Engineer: This site sets greasy helical side chains beside charged loop residues, so a binder has to cover nonpolar surface without stranding polar groups. The target is an Arc-like DNA binding domain-containing protein from Lactobacillaceae.

Its sequence is: MAEDKKKFLLRLDQDLYDHLSETAQQKNRSINAHIEHILEESVKGKSFEQRQITGQVVNGKDIDQNTGLVQVRGIYYRYLTSDNSLAEEAAQYAIVDAVGNILTLRKI

The starting minibinder, of 66 residues, is: HLLNGFSVPELLEMQVFGQMLAEEYGVSEDEGVERYLEANYSPSEVRVMRAMWRRRRAEKLAAAQN

Analyst: Every binding verdict comes from a score on a computed structure, and neither is measured. Each mutant is compared with the parent sequence, the best design so far.

Engineer: What does E to Q at position 45, in helix 3, do?

Analyst: Predicted affinity rises, and this mutant becomes the parent sequence. The binder's E45 lies against target E49 and hydrogen bonds to its backbone, bringing like charges together. Q45 has no stable contact, so relief of that repulsion probably outweighs the lost bond.

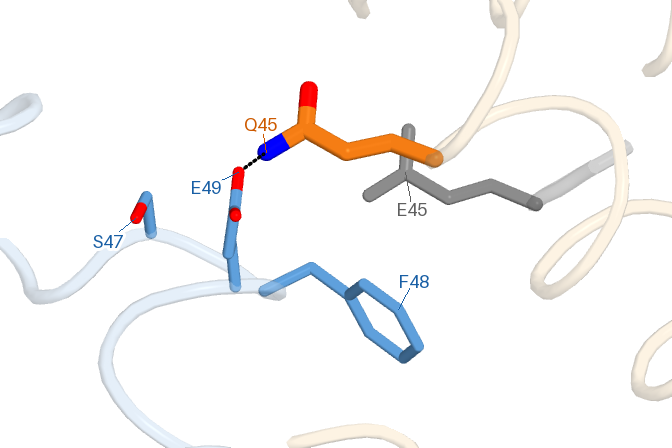
E to Q at position 45 near target S47, F48 and E49, with the old side chain gray, the new one orange and target residues blue. In every panel, a dashed line is a polar contact in that particular model; the description keeps to bonds found in a majority of the models.

Engineer: And L to F at position 11, in helix 1?

Analyst: Predicted affinity is about level, so the parent sequence stays. Leucine rests on target L16, whereas the ring only grazes it. The binder shifts: its V8 gains L16, but its L3, L12 and E13 lose packing.

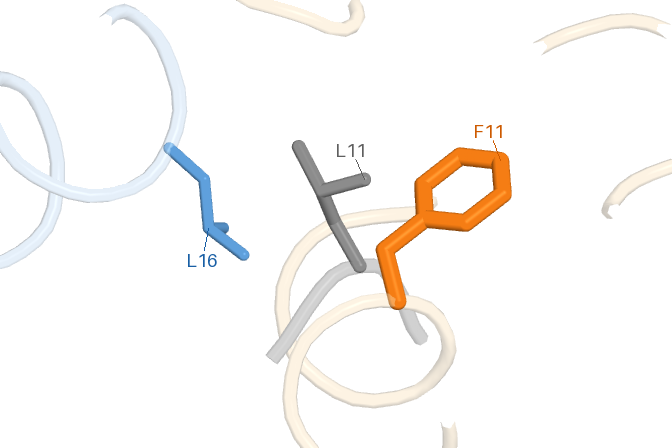
L to F at position 11, beside target L16.

Engineer: What about L to F at position 2, in the opening loop?

Analyst: It is roughly equal by the score and is not kept. Leucine has no lasting partner, while phenylalanine reaches target G100 and N101. In the shifted pose, binder G5, Q45 and M49 also gain contacts, and binder L12 leaves target L16. A wider footprint need not improve the prediction.

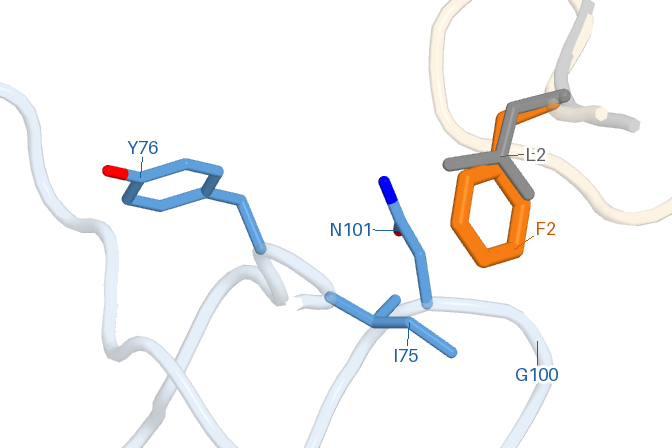
L to F at position 2 near target I75, Y76, G100 and N101, with the old binder overlaid on the new pose.

Engineer: How does G to V at position 5, in the same loop, fare?

Analyst: It is predicted to weaken binding. Neither residue holds a target contact, yet the binder moves, its L3 leaving target D15 and its E13 no longer packing against target S42. Glycine may allow a loop shape that branched valine resists.

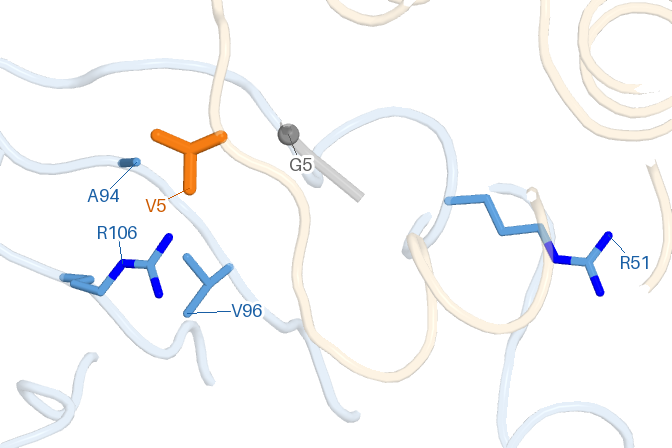
G to V at position 5, with target R51, A94, V96 and R106.

Engineer: And E to D at position 29, in helix 2?

Analyst: Predicted affinity falls steeply. Binder E29 forms a salt bridge with target R11, and the mutant cannot be placed reliably. Aspartate keeps the charge but is a carbon shorter and may not reach, though that alone does not explain so large a drop.

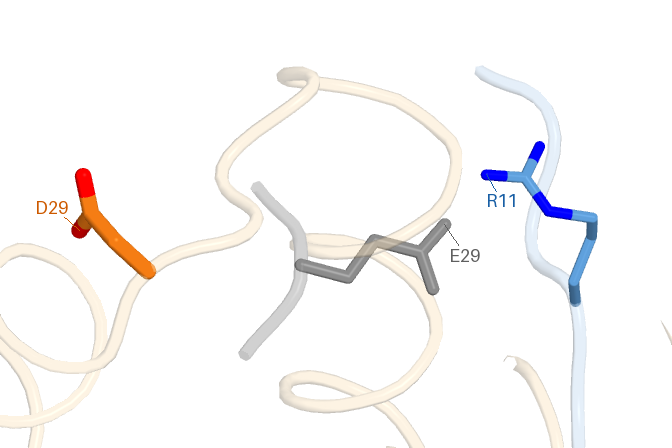
E to D at position 29 near target R11, overlaid on the parent's pose.

Engineer: What comes of Q to A at position 15, in helix 1?

Analyst: Predicted binding hardly changes, and glutamine stays. It packs against target L12 and D13 and hydrogen bonds to D13's side chain and backbone, while alanine just brushes target L10 and L12. Those bonds may only repay the cost of taking polar groups out of water.

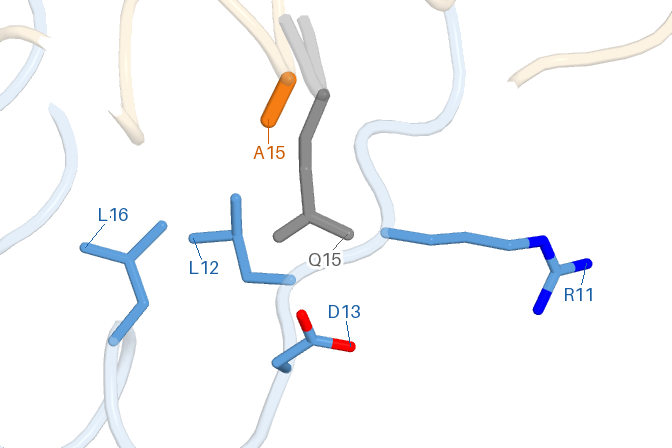
Q to A at position 15, with target R11, L12, D13 and L16.

Engineer: And E to T at position 10, also in helix 1?

Analyst: The mutant is comparable by the score and is not carried forward. Neither side chain engages the target steadily, which may explain the tolerance. The pose shifts, bringing binder Q45 against target V99.

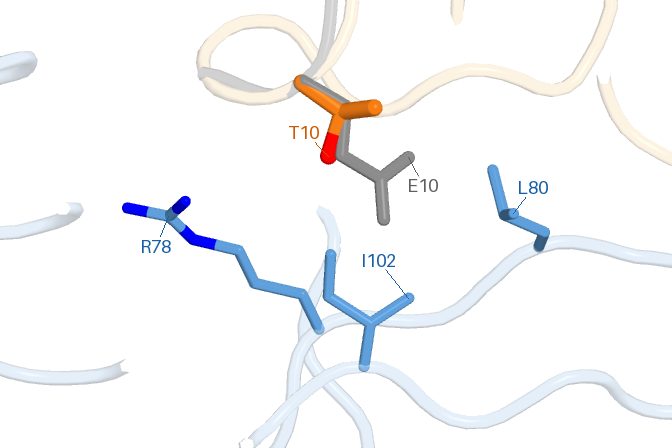
E to T at position 10 near target R78, L80 and I102, with the old binder overlaid on the new pose.

Engineer: What about V to M at position 16 and E to K at position 23, in helix 1, with R to V at position 56, in helix 3?

Analyst: Together they are predicted to diminish binding greatly. In the parent sequence, V16 sits against target L10 and L39, E23 skims target F8, and R56 pairs with target D13 and D15. The mutant has no trustworthy pose. Crowding or lost salt bridges could be responsible, but no substitution is isolated.

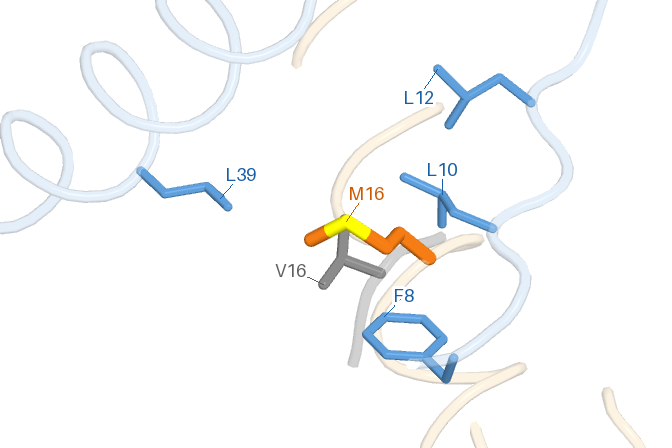
V to M at position 16 near target F8, L10, L12 and L39, overlaid on the parent's pose.

Engineer: How about E to I at position 29?

Analyst: It is inferior by the score. Isoleucine cannot form the salt bridge to target R11, and binder R57 loses its own to target D13, although binder Q19 gains contacts with target L9 and L10. Both replacements suggest that glutamate's charge and reach matter. The contacts do not say why aspartate fares worse.

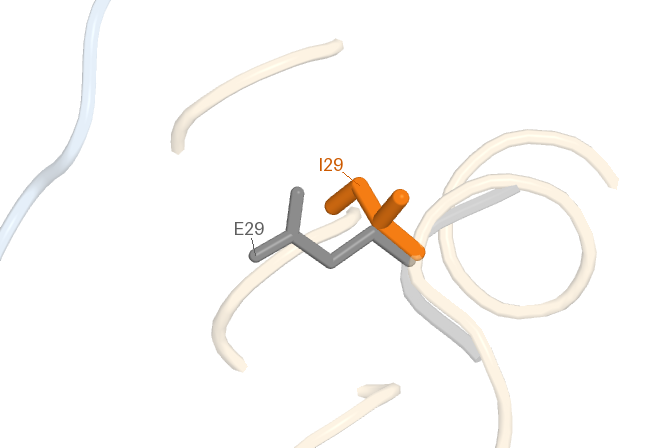
E to I at position 29, with the old binder overlaid on the new pose and no target residue near enough to draw.

Engineer: And V to S at position 16?

Analyst: Predicted affinity falls sharply. Valine's packing against target L10 and L39 gives way to an uncertain placement of the whole binder. Small, polar serine probably covers those leucines poorly and is costly to bury.

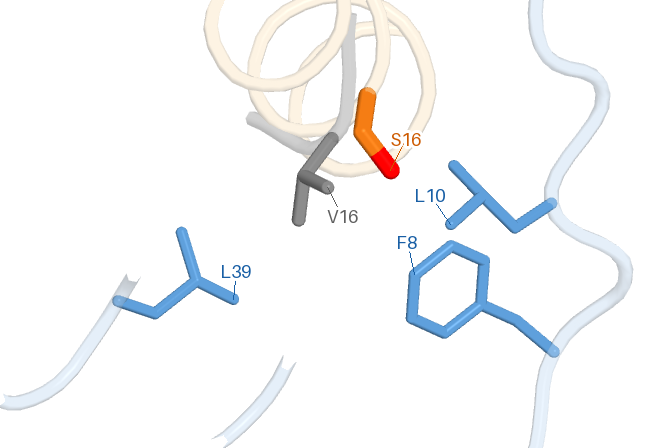
V to S at position 16 near target F8, L10 and L39, overlaid on the parent's pose.

Engineer: What does Q to E at position 19, in helix 1, do?

Analyst: The substitution is predicted to diminish binding. Glutamine lies along target R11 and hydrogen bonds to its backbone, while the mutant finds no dependable pose. An acid near arginine looks attractive, but glutamate lacks the amide hydrogen that this backbone bond may need.

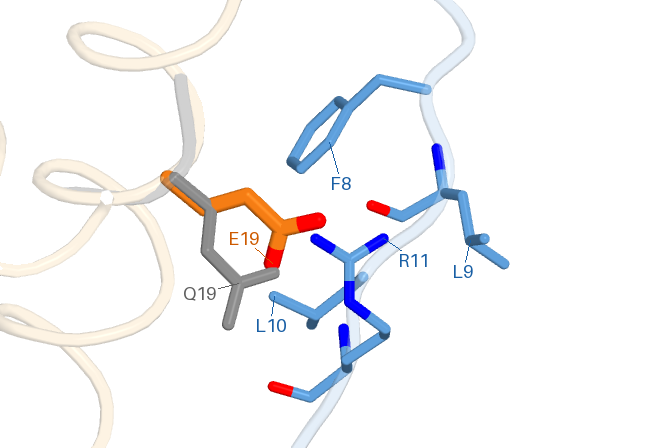
Q to E at position 19 near target F8, L9, L10 and R11, overlaid on the parent's pose.

Engineer: Take L to Y at position 3 and S to E at position 7, in the opening loop, with M to F at position 20, in helix 1.

Analyst: Predicted affinity falls. Binder position 3 trades target D15 and L16 for L69, the previously unengaged position 7 forms a salt bridge with target R78, and position 20 adds target K6 to F8. Meanwhile the pose shifts, and binder L11 and L12 leave target L16 as binder V8 reaches it. The new contacts may not repay the disturbed packing, but the blame cannot be divided.

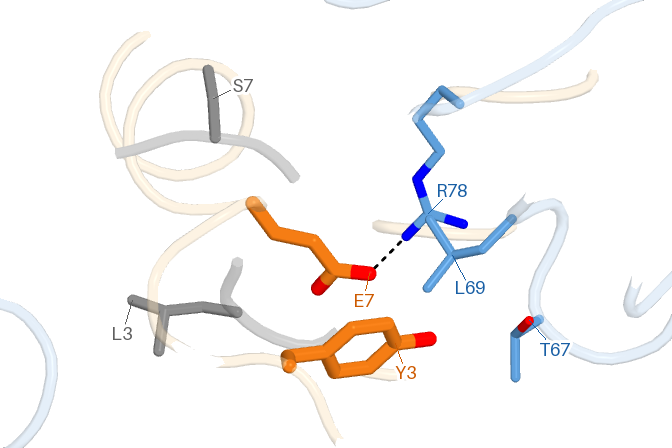
L to Y at position 3 and S to E at position 7 near target T67, L69 and R78, with the old binder overlaid on the new pose.

Engineer: And L to F at position 3?

Analyst: This is predicted to strengthen binding, and it joins the parent sequence. Phenylalanine keeps leucine's contacts with target D15 and L16 and adds H19. The broader ring plausibly covers this helix better, even though binder V8 and E13 lose packing against target L20 and S42, respectively.

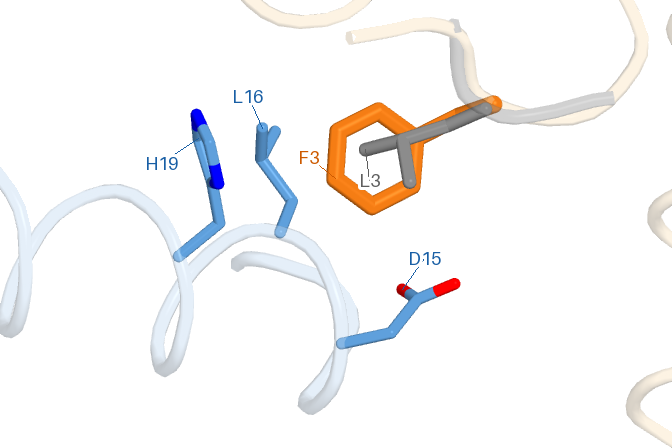
L to F at position 3 near target D15, L16 and H19, with the old binder overlaid on the new pose.

Engineer: What about E to Y at position 13, in helix 1?

Analyst: By the score, that mutant is inferior. Glutamate hydrogen bonds to target S42 and pairs with K46. Tyrosine lies against target L39 and S42 and bonds to L39's backbone, while the pose shifts and binder Q15 loses packing against target D13. A rigid, neutral ring may suit this polar edge less than a flexible, charged chain.

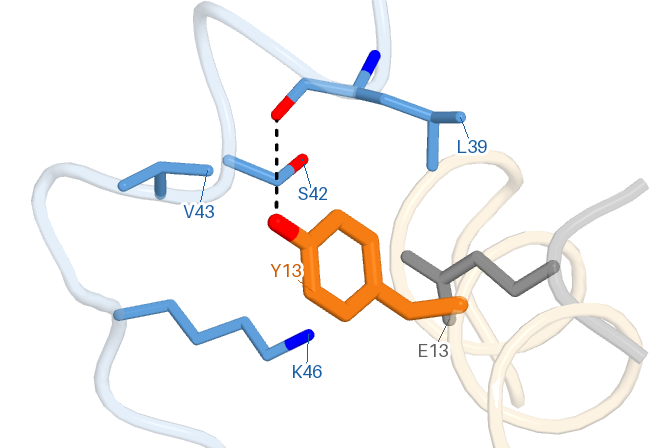
E to Y at position 13, with target L39, S42, V43 and K46.

Engineer: And V to M at position 8 and E to R at position 13, in helix 1, with Y to G at position 41, in a loop?

Analyst: The combination is predicted to boost binding greatly and becomes the parent sequence. Where valine only grazes the target, M8 settles against its H19, L20, I38 and F48. R13 keeps the hydrogen bond to target S42, touches G100 and pairs with E49 in place of K46. Position 41 swaps a faint contact with target K46 for one with R78.

In the shifted pose, binder G5 bonds backbone to backbone with target Y76, and binder P9 moves from target I38 to F48 and E49. Fuller nonpolar packing and the new ion pair are plausible causes, but no substitution earns the credit alone.

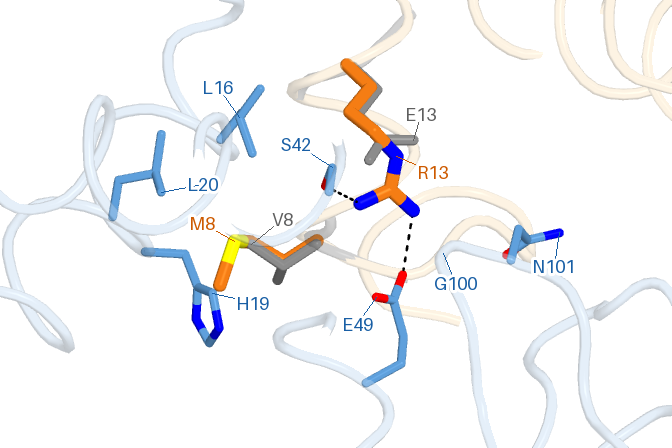
E to R at position 13 and V to M at position 8 near target H19, L20, S42 and E49, with the old binder overlaid on the new pose.

Engineer: What of L to H at position 2 and G to N at position 5, in the opening loop, with F to P at position 17, in helix 1?

Analyst: They are predicted to weaken binding severely. In the parent sequence, L2 lightly touches target D15 and H19, G5 bonds to target Y76, and F17 grazes target L39. No convincing pose emerges for the mutant. Proline may break the helix and asparagine may reshape the loop, but their effects cannot be separated.

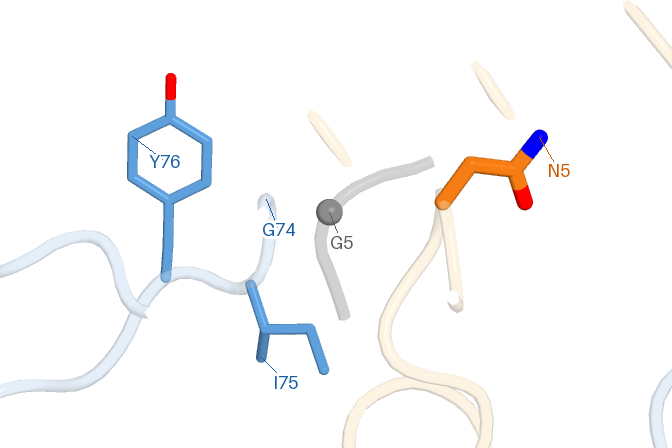
G to N at position 5 near target G74, I75 and Y76, overlaid on the parent's pose.

Engineer: How about F to W at position 3 and E to K at position 10, with S to L at position 44, in helix 3?

Analyst: Predicted affinity falls a long way. Tryptophan keeps target D15 and H19 but loses L16, lysine drops glutamate's contact with target N101, and leucine gives up serine's packing and hydrogen bond at target T67. As the binder shifts, its G5 leaves target Y76, and its M8 and P9 leave target F48. Any of the substitutions could start these losses.

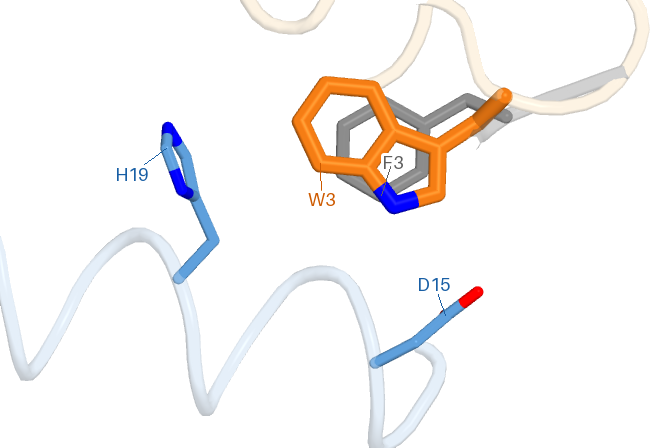
F to W at position 3 near target D15 and H19, with the old binder overlaid on the new pose.

Engineer: Which design is best overall?

Analyst: The one carrying F3, M8, R13, G41 and Q45. It is far superior to the start by the score, and its predicted interface is confident.

Its sequence is: HLFNGFSMPELLRMQVFGQMLAEEYGVSEDEGVERYLEANGSPSQVRVMRAMWRRRRAEKLAAAQN

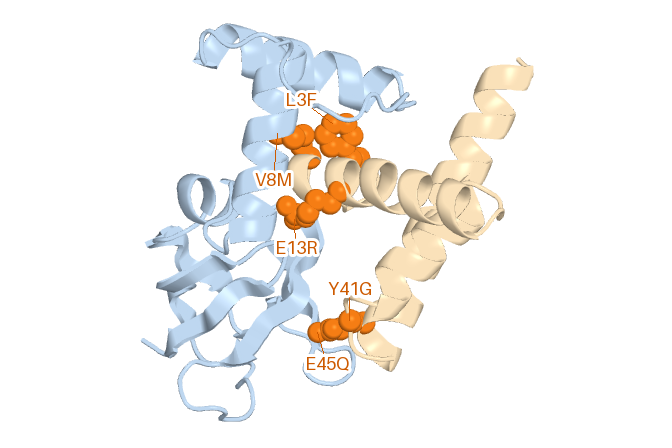
The final complex, with the target pale blue, the binder pale orange and side chains that differ from the start as orange spheres.

Engineer: So what does this target want from a binder?

Analyst: The predictions favor a nonpolar face on helix 1, with binder M8, L12 and V16 covering target L10, L20, I38, L39 and F48, and phenylalanine at position 3 over target L16 and H19. Around that core they favor glutamine at 19 and glutamate at 29 for target R11, a long charged residue at 13 and glycine at 5. Binder M8, R13 and G41 are supported only as a set. In the final model, binder S44 and Q45 bond to the backbone at target T67, and binder R56, R57 and K60 meet the acidic patch of target D13 and D15, though these contacts are not tested singly.

The predictions disfavor serine at 16, an acid at 19 or 45, a shorter or nonpolar residue at 29, tyrosine at 13 and valine at 5. Proline within helix 1 and rings larger than phenylalanine at 3 are suspect, but appear only alongside other substitutions.